Mutations in a minibinder against a Flavobacterium chemotaxis methylesterase

A helical phenylalanine is the most distinctive residue of this site on the chemotaxis response regulator protein-glutamate methylesterase from Flavobacterium. Isoleucine, valine and methionine extend the nonpolar surface around it, with aspartates at one end and lysines at the other. All structures and outcomes described here were predicted by computer, and none was measured.

Target sequence, possibly a single domain: MSKSILLVDDDHIANFVNSKMILKNGICDSVASKICGREALSYLYDDNNVPSLIILDVNMPQMTGFDFLDQYYSYGFNKNKTSIMMLSSSFLDQDKTTAKKYDKVVQFLTKPLNEKTLQEIATLINLVS

Starting binder, 63 residues: MPDSRITRDQLDHLIDLFEDDPSLQKELSPAIREKVRRAAEFRRRNPGLPIEAYREALDRLAQ

Predicted complex (target, then binder):
């Protein structure tokens, strides 16, 4: 079964680095990246675009990661087998508690992404696939 | 509040990526390529230095 990751982060350097590191380490077969929640929702609206894992930034301008999640559930995308990992630039107990309300969010981590975090992504995608 | 341009960890990863596949440089702006080139030269001249020794040089380049 092919494994795919969708990166949703307004930081285009983060998307570039993370996508290349993920592919270089053989973690999945393909990576798509979007710089905002709206573009990510538009991508997911195509029935052919069902990623194994979404790596979702919390702190995006205009549409936060949680705003994205509300729309994601509203469109029914939560019925797909996709799992979600959330990333935040700061570790706030409120954000972690809020993330637990979304059953498709299976992990909540803080930035920066490093070798340890890449290993966690590799472990997670093998579990959820 | 971190700087929104390039973090120290991102620069370190970019150095590794460009060493593996130099063609990736064309996907980034000339300004970012120059920052990575300078950071790579610093890292090459100082083998075995811990990440803390990079801090001042990488912070200056990340601005």
């Amino acid at each position: 079964m092919s494994k795919s990751i969708l990166l949703v982060d307004d930081d285009h350097i983060a998307n570039f680095v993370n996508s290349k590191m993920i592919l270089k380490n053989g973690i999945c077969d393909s990576v798509a990246s979007k710089i905002c929640g709206r573009e990510a929702l538009s991508y997911l609206y195509d029935d052919n675009n069902v990623p194994s894992l979404i790596i979702l930034d919390v702190n995006m301008p205009q549409m936060t990661g949680f705003d994205f999640l509300d729309q994601y559930y509203s469109y029914g995308f939560n019925k797909n087998k996709t799992s979600i990992m959330m990333l935040s630039s700061s570790f706030l107990d409120q954000d972690k508690t809020t993330a637990k309300k979304y059953d498709k969010v299976v992990q909540f981590l803080t930035k920066p992404l490093n070798e340890k975090t890449l290993q966690e992504i590799a472990t997670l995608i093998n579990l959820v696939s | 509040m971190p700087d929104s341009r390039i973090t120290r960890d991102q620069l370190d990863h970019l150095i590794d990526l460009f060493e593996d596949d130099p063609s990736l440089q064309k996907e980034l702006s000339p300004a970012i390529r120059e920052k990575v080139r300078r950071a790579a030269e610093f890292r090459r001249r100082n083998p075995g230095l811990p990440i803390e020794a990079y801090r001042e040089a990488l912070d200056r380049l990340a601005q």

The binder's first helix lay across target Ile13, Phe16, Val17 and Met21, while its second helix and the following loop flanked Phe16. Each candidate carried mutations in the binder and was compared with the current lead, initially the starting design.

Candidate 1 combined Ser4Arg, Arg5Lys, Ile6Phe and Leu28Phe. Predicted affinity decreased sharply, and the binder could not be placed reliably. Loop residues Ile6 and Leu28 had rested against target Ile13 and Phe16, respectively. Aromatic rings may have been too bulky there, although no mutation was tested separately.

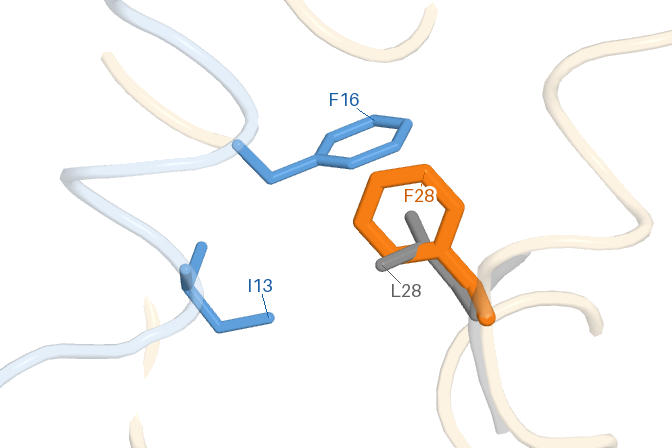
Leu28Phe, overlaid on the earlier pose, is shown with target Ile13 and Phe16 (old side chain gray, new one orange, target residues blue). In every panel, a dashed line is a polar contact in that particular model; the description keeps to bonds found in a majority of the models.

Candidate 2 carried Ser4Val, Gln10Met, Leu14Thr and Leu28Tyr, and its predicted binding was much weaker. No dependable pose emerged. In the first helix, methionine could not reproduce the hydrogen bond from Gln10 to target Asp11, and threonine offered less nonpolar surface than Leu14 had presented to target Phe16 and Val17. Either could have contributed.

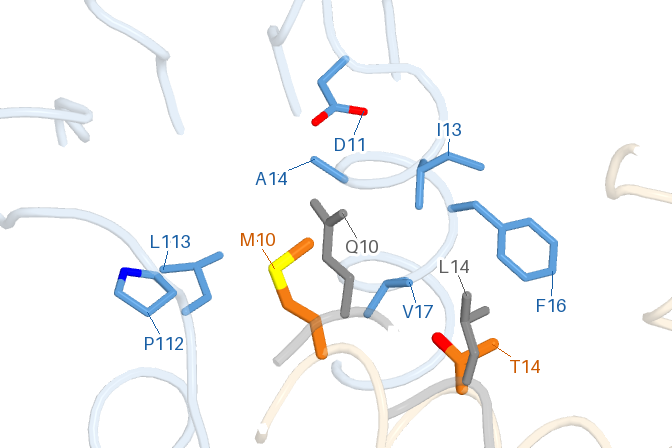
Gln10Met and Leu14Thr are overlaid on the earlier pose near target Asp11, Ile13, Phe16 and Val17.

Candidate 3, Asp20Glu, left predicted affinity essentially unchanged. At the end of the first helix, both acids touched target Lys24 and formed a salt bridge with it. The flexible lysine apparently accommodated the extra methylene, but the mutation was not retained.

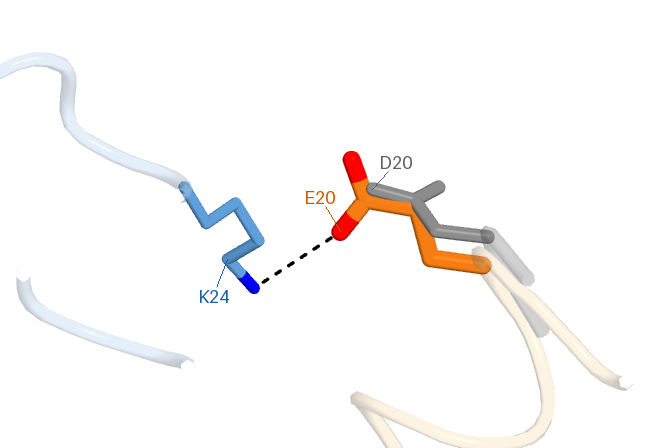
Asp20Glu is shown with target Lys24.

Candidate 4 introduced His13Phe, Leu14Ser, Asp20Leu and Ile32Thr. The result was a large decrease in predicted affinity, with the binder's position uncertain. Leucine removed the charge paired with target Lys24, while serine and threonine replaced nonpolar side chains that had met target Phe16, Val17 and Ile13. Their separate effects could not be resolved.

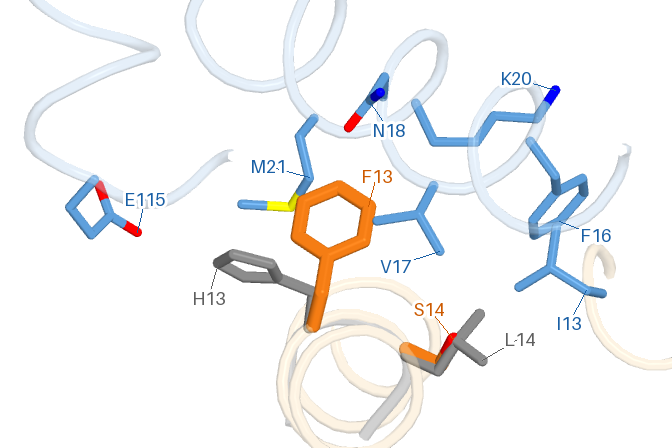
His13Phe and Leu14Ser are overlaid on the earlier pose near target Phe16, Val17 and Met21.

With Gln10Gly, Leu17Trp, Glu27Asp and Leu28Pro, candidate 5 was predicted to bind far more weakly. Its pose was unreliable. Tryptophan may have crowded the space that Leu17, in the first helix, occupied against target Lys20 and Met21. Glycine can also destabilize a helix, and aspartate shortened the second-helix side chain that had paired with target Lys20.

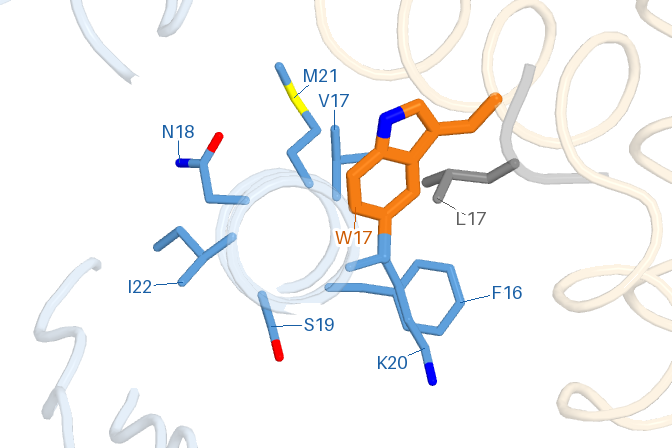
Leu17Trp is shown with target Phe16, Val17, Lys20 and Met21.

Candidate 6 made the single mutation His13Tyr, with no appreciable change in predicted binding. Both rings lay against target Val17 and Met21 from the first helix. Binder Gln10 gained contact with target Val17, and binder Leu17 with target Phe16, but the hydrogen bond to target Asp11 and some packing against target Lys20 and Lys24 disappeared. These shifts may have offset one another, and the current lead stood.

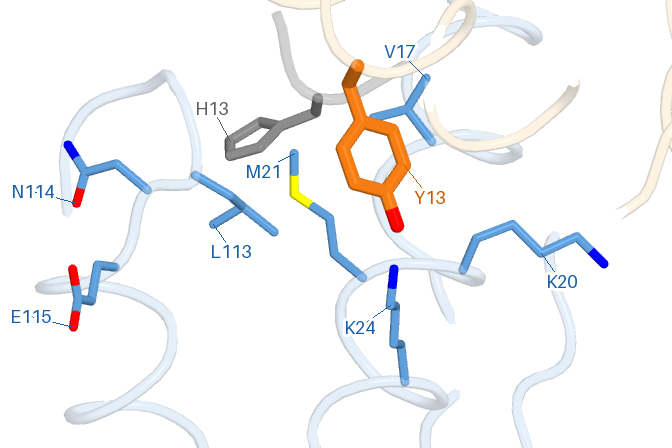
His13Tyr is shown with target Val17, Met21 and Leu113.

Ile6Arg, in candidate 7, decreased predicted affinity and left the binding mode unresolved. From the N-terminal loop, Ile6 had made a hydrophobic contact with target Ile13. A long, charged side chain was probably a poor substitute against that nonpolar partner.

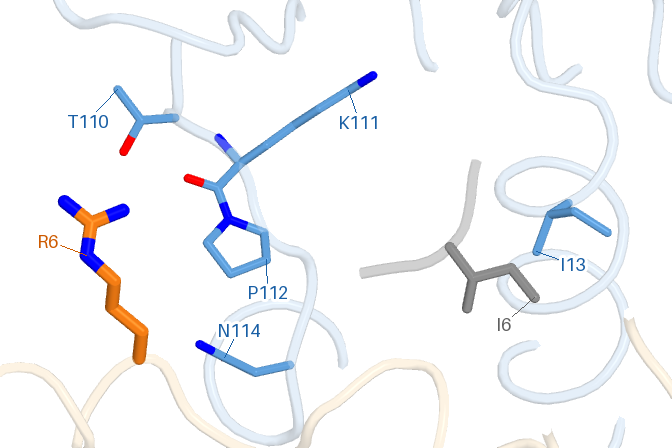
Ile6Arg is overlaid on the earlier pose near target Ile13, Lys111 and Pro112.

For candidate 8, Arg5Gln, predicted binding was about the same. Arg5, in the same loop, had only grazed target Ile13, and glutamine made no persistent contact, although binder Met1 now reached target His12. The positive charge seemed dispensable, but the mutation was not carried forward.

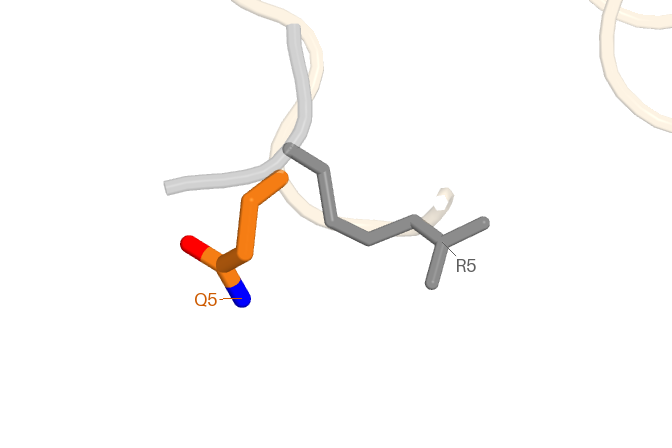
Arg5Gln is shown with no target residue close enough to be drawn.

Candidate 9 brought together Gln10Leu, Leu14Asn, Leu17Phe and Leu28Val. Predicted affinity decreased greatly, and no trustworthy complex was obtained. Asparagine put a polar amide where Leu14 had met target Phe16 and Val17, and valine shortened the reach of position 28 toward Phe16. Leucine at position 10 could not hydrogen-bond to target Asp11. Any of the mutations might have been responsible.

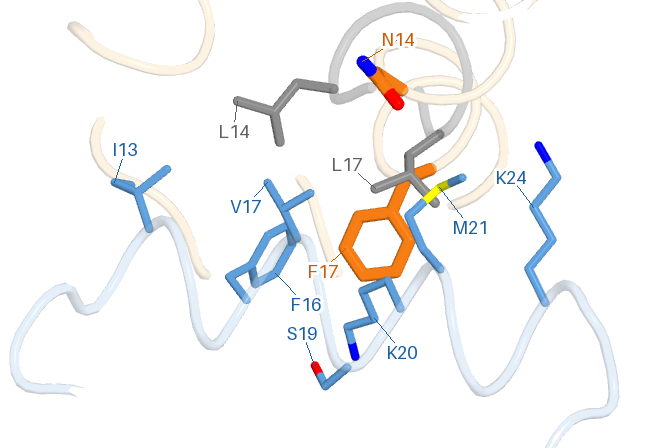
Leu17Phe and Leu14Asn are overlaid on the earlier pose near target Phe16, Val17, Lys20 and Met21.

Candidate 10 contained only Asp20Gln, and predicted binding was weaker. The pose became uncertain. Glutamine resembles the tolerated glutamate in size but cannot form a salt bridge with target Lys24, which suggested that charge mattered more than length here.

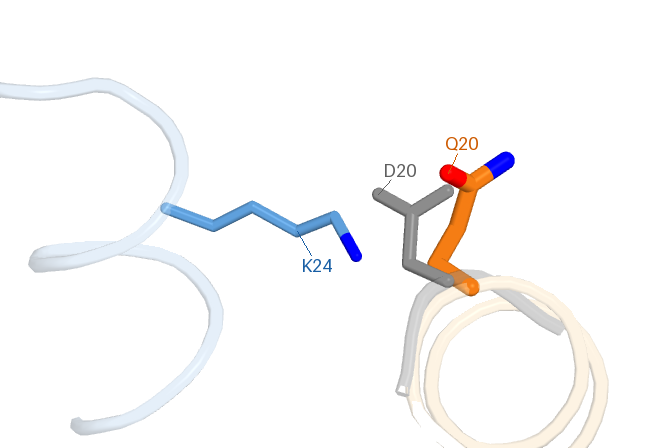
Asp20Gln is shown with target Lys24.

In candidate 11, Leu14Ala, Leu17Thr, Leu24Val and Leu28Arg caused a steep decrease in predicted affinity. The binder had no well-defined placement. These leucines had together covered target Phe16, Val17, Lys20 and Met21, so smaller or charged replacements probably removed much of the hydrophobic contact.

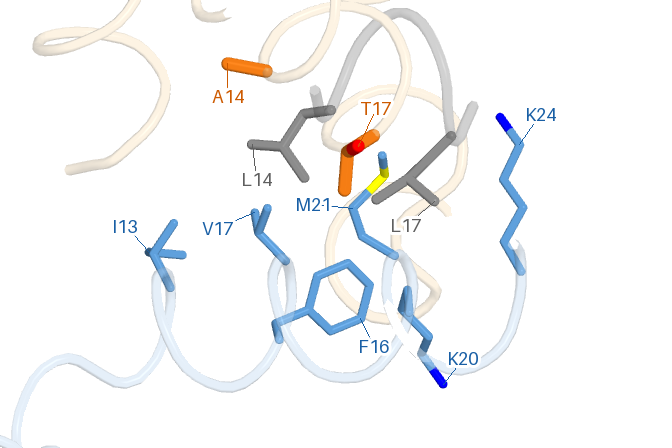
Leu14Ala and Leu17Thr are overlaid on the earlier pose near target Phe16, Val17, Lys20 and Met21.

Candidate 12 combined Arg5Glu, Gln10Asn, Ala53Arg and Leu61Ile. Predicted affinity increased greatly, and it became the current lead with all four mutations. Gln10 had touched target Ile13 and hydrogen-bonded to Asp11. The shorter Asn10 lacked that bond in this model but lay against target Ile13, Ala14 and Val17. Binder Met1 also reached target Asp11, and binder Leu24 reached target Phe16, while binder Asp20 lost its packing against target Lys24.

Glu5 only brushed target Ile13, and positions 53 and 61, in the fourth helix, had no lasting target contact. A closer fit around Asn10 was a plausible explanation, but no candidate isolated it.

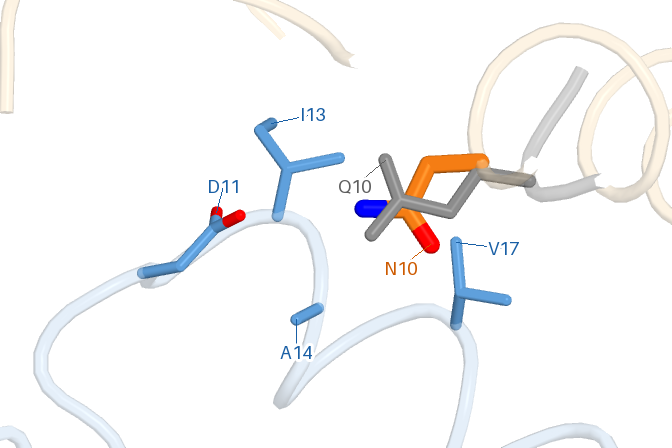
Gln10Asn is shown with target Asp11, Ile13, Ala14 and Val17.

Candidate 13 added Leu17Ile to the current lead, and predicted binding was much weaker. Both isomers contacted target Val17 and Lys20. However, binder Ile6 lost target Ile13 and binder Leu24 lost target Phe16, which binder Phe18 now touched. Branching nearer the backbone may have shifted the first helix and disturbed the neighboring contacts.

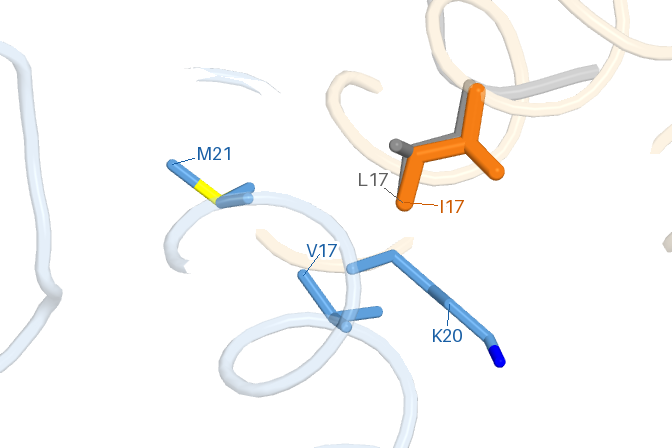
Leu17Ile is shown with target Val17, Lys20 and Met21.

His13Asn increased predicted affinity in candidate 14, which became the current lead. Asparagine kept the contacts with target Val17 and Met21 but lacked the hydrogen bond that His13 had made to the backbone of target Leu113 in candidate 12. The contacts did not explain the gain. A compact side chain may simply have fitted more easily, although the larger tyrosine had been tolerated in the starting design.

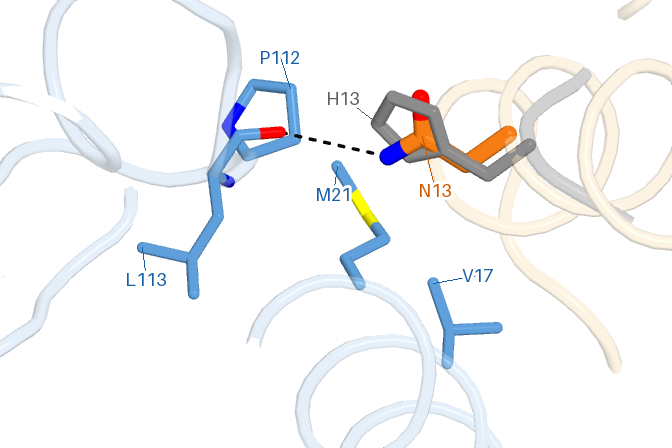
His13Asn is shown with target Val17, Met21, Pro112 and Leu113.

Candidate 15 carried Met1Ser, Phe18Tyr, Gln25Leu and Arg43Lys, and predicted affinity decreased substantially. Serine lost the contact that Met1 had made with target Asp11, Leu25 only skimmed target Phe16, and positions 18 and 43 made no consistent target contact. Binder Leu17 also lost target Val17, and binder Leu24 lost target Phe16 and Lys20, suggesting that peripheral mutations had loosened the central packing.

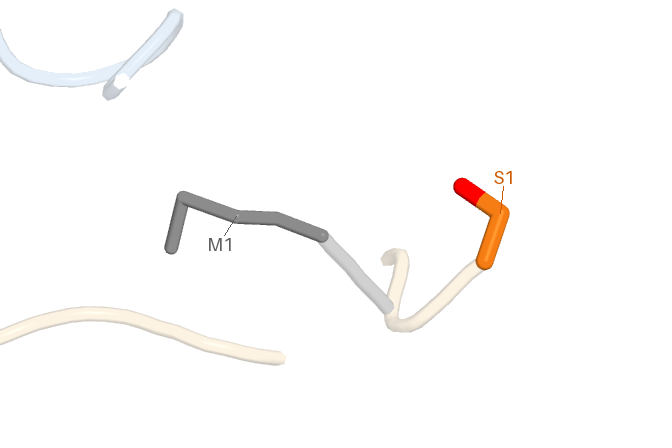
Met1Ser is shown with the old binder overlaid on the new pose and no target residue close enough to be drawn.

Candidate 16, Ile32Met, gave far weaker predicted binding. Ile32, in the third helix, had touched target Ile13 in the starting design but no longer did so consistently. Methionine restored that contact, while binder Met1 moved from target Asp11 to Phe16. The contacts did not account for so large a loss, though isoleucine may have supported the binder's own fold.

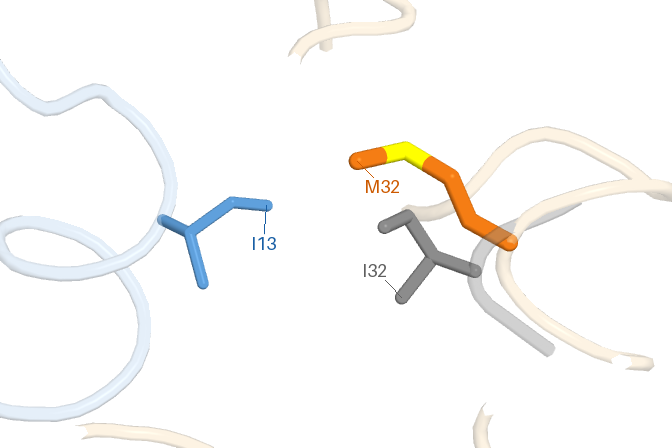
Ile32Met is shown with target Ile13.

Candidate 17 introduced Asn10Ala, Leu17Met, Leu24Phe and Leu28Glu. A large decrease in predicted affinity followed, without a credible pose. In the current lead, Asn10 hydrogen-bonded to target Asp11 as well as touching Ile13, Ala14 and Val17, and alanine could not supply that bond. Glutamate also put a charge where Leu28 had met the ring of target Phe16. Neither effect was isolated.

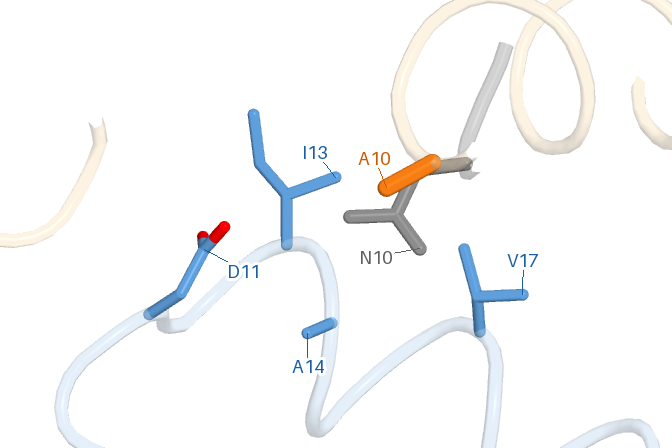
Asn10Ala is shown with target Asp11, Ile13, Ala14 and Val17.

With Met1Glu, Asp9Leu, Leu17Ile and Leu28Asp, candidate 18 was predicted to bind much more weakly. Its orientation could not be established. Leu17Ile had already been unfavorable alone. In addition, glutamate at position 1 may have repelled target Asp11, and aspartate offered little to target Phe16. The effect of replacing Asp9, beside target Pro112, was unknown.

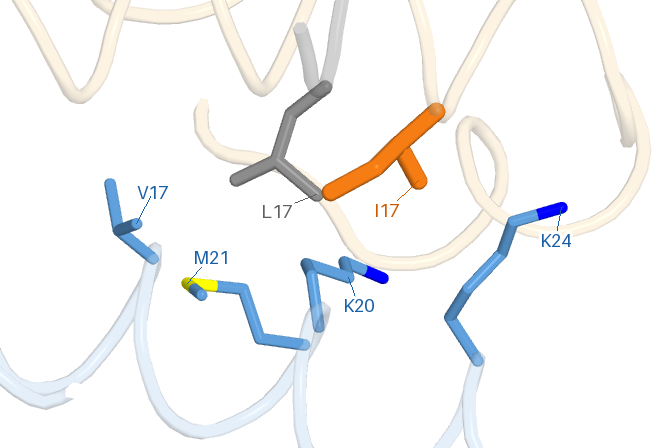
Leu17Ile is shown with target Val17, Lys20, Met21 and Lys24.

Candidate 19 combined Asn13Arg, Phe18Tyr, Leu24Ile and Arg55Leu. Predicted affinity decreased sharply, and the modelled complex was unreliable. Arginine brought a charge to the position facing target Val17 and Met21, and isoleucine reshaped the side chain lying against target Phe16 and Lys20. Positions 18 and 55 had made no regular target contact, but indirect effects could not be excluded.

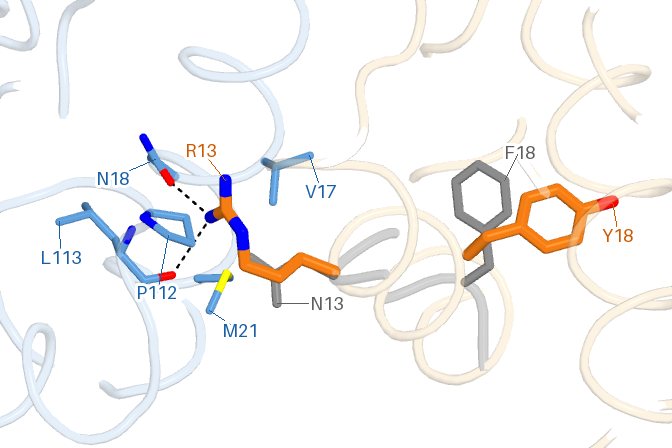
Asn13Arg and Phe18Tyr are shown with target Val17, Asn18, Met21 and Leu113.

Candidate 14 was the best design overall, carrying Arg5Glu, Gln10Asn, His13Asn, Ala53Arg and Leu61Ile. Its interface was modelled with confidence, and its predicted binding was much stronger than that of the starting design.

Final binder: MPDSEITRDNLDNLIDLFEDDPSLQKELSPAIREKVRRAAEFRRRNPGLPIERYREALDRIAQ

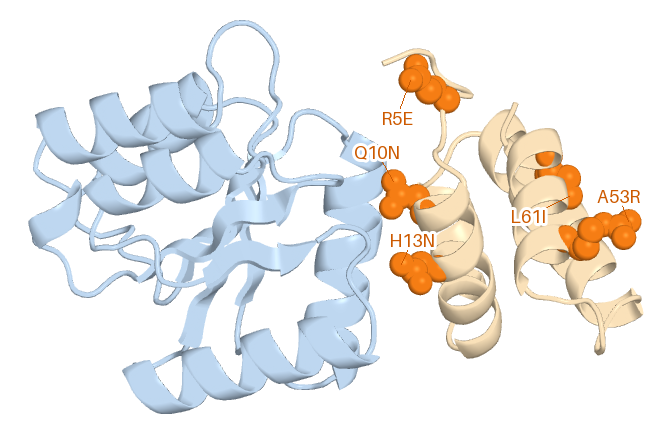
The whole final complex is shown with the target pale blue, the binder pale orange and side chains that differ from the start as orange spheres.

The predictions favored aliphatic binder side chains along the target's nonpolar surface: Leu14, Leu24 and Leu28 around Phe16, Leu17 against Val17, Lys20 and Met21, and Ile6 against Ile13. Positions 6 and 17 were tested alone, whereas support for the other leucines came from combined mutations. At the edges, the predictions favored an acid at binder position 20 to pair with target Lys24, and a compact asparagine at position 13 against target Val17 and Met21. Binder Asn10, reaching from target Asp11 to Val17, belonged to the most favorable combination.

The predictions argued against arginine at binder position 6, isoleucine at 17, loss of the negative charge at 20 and methionine at 32. They also disfavored every combination that replaced a leucine facing target Phe16, whether with a polar, smaller or bulkier side chain or with its isomer.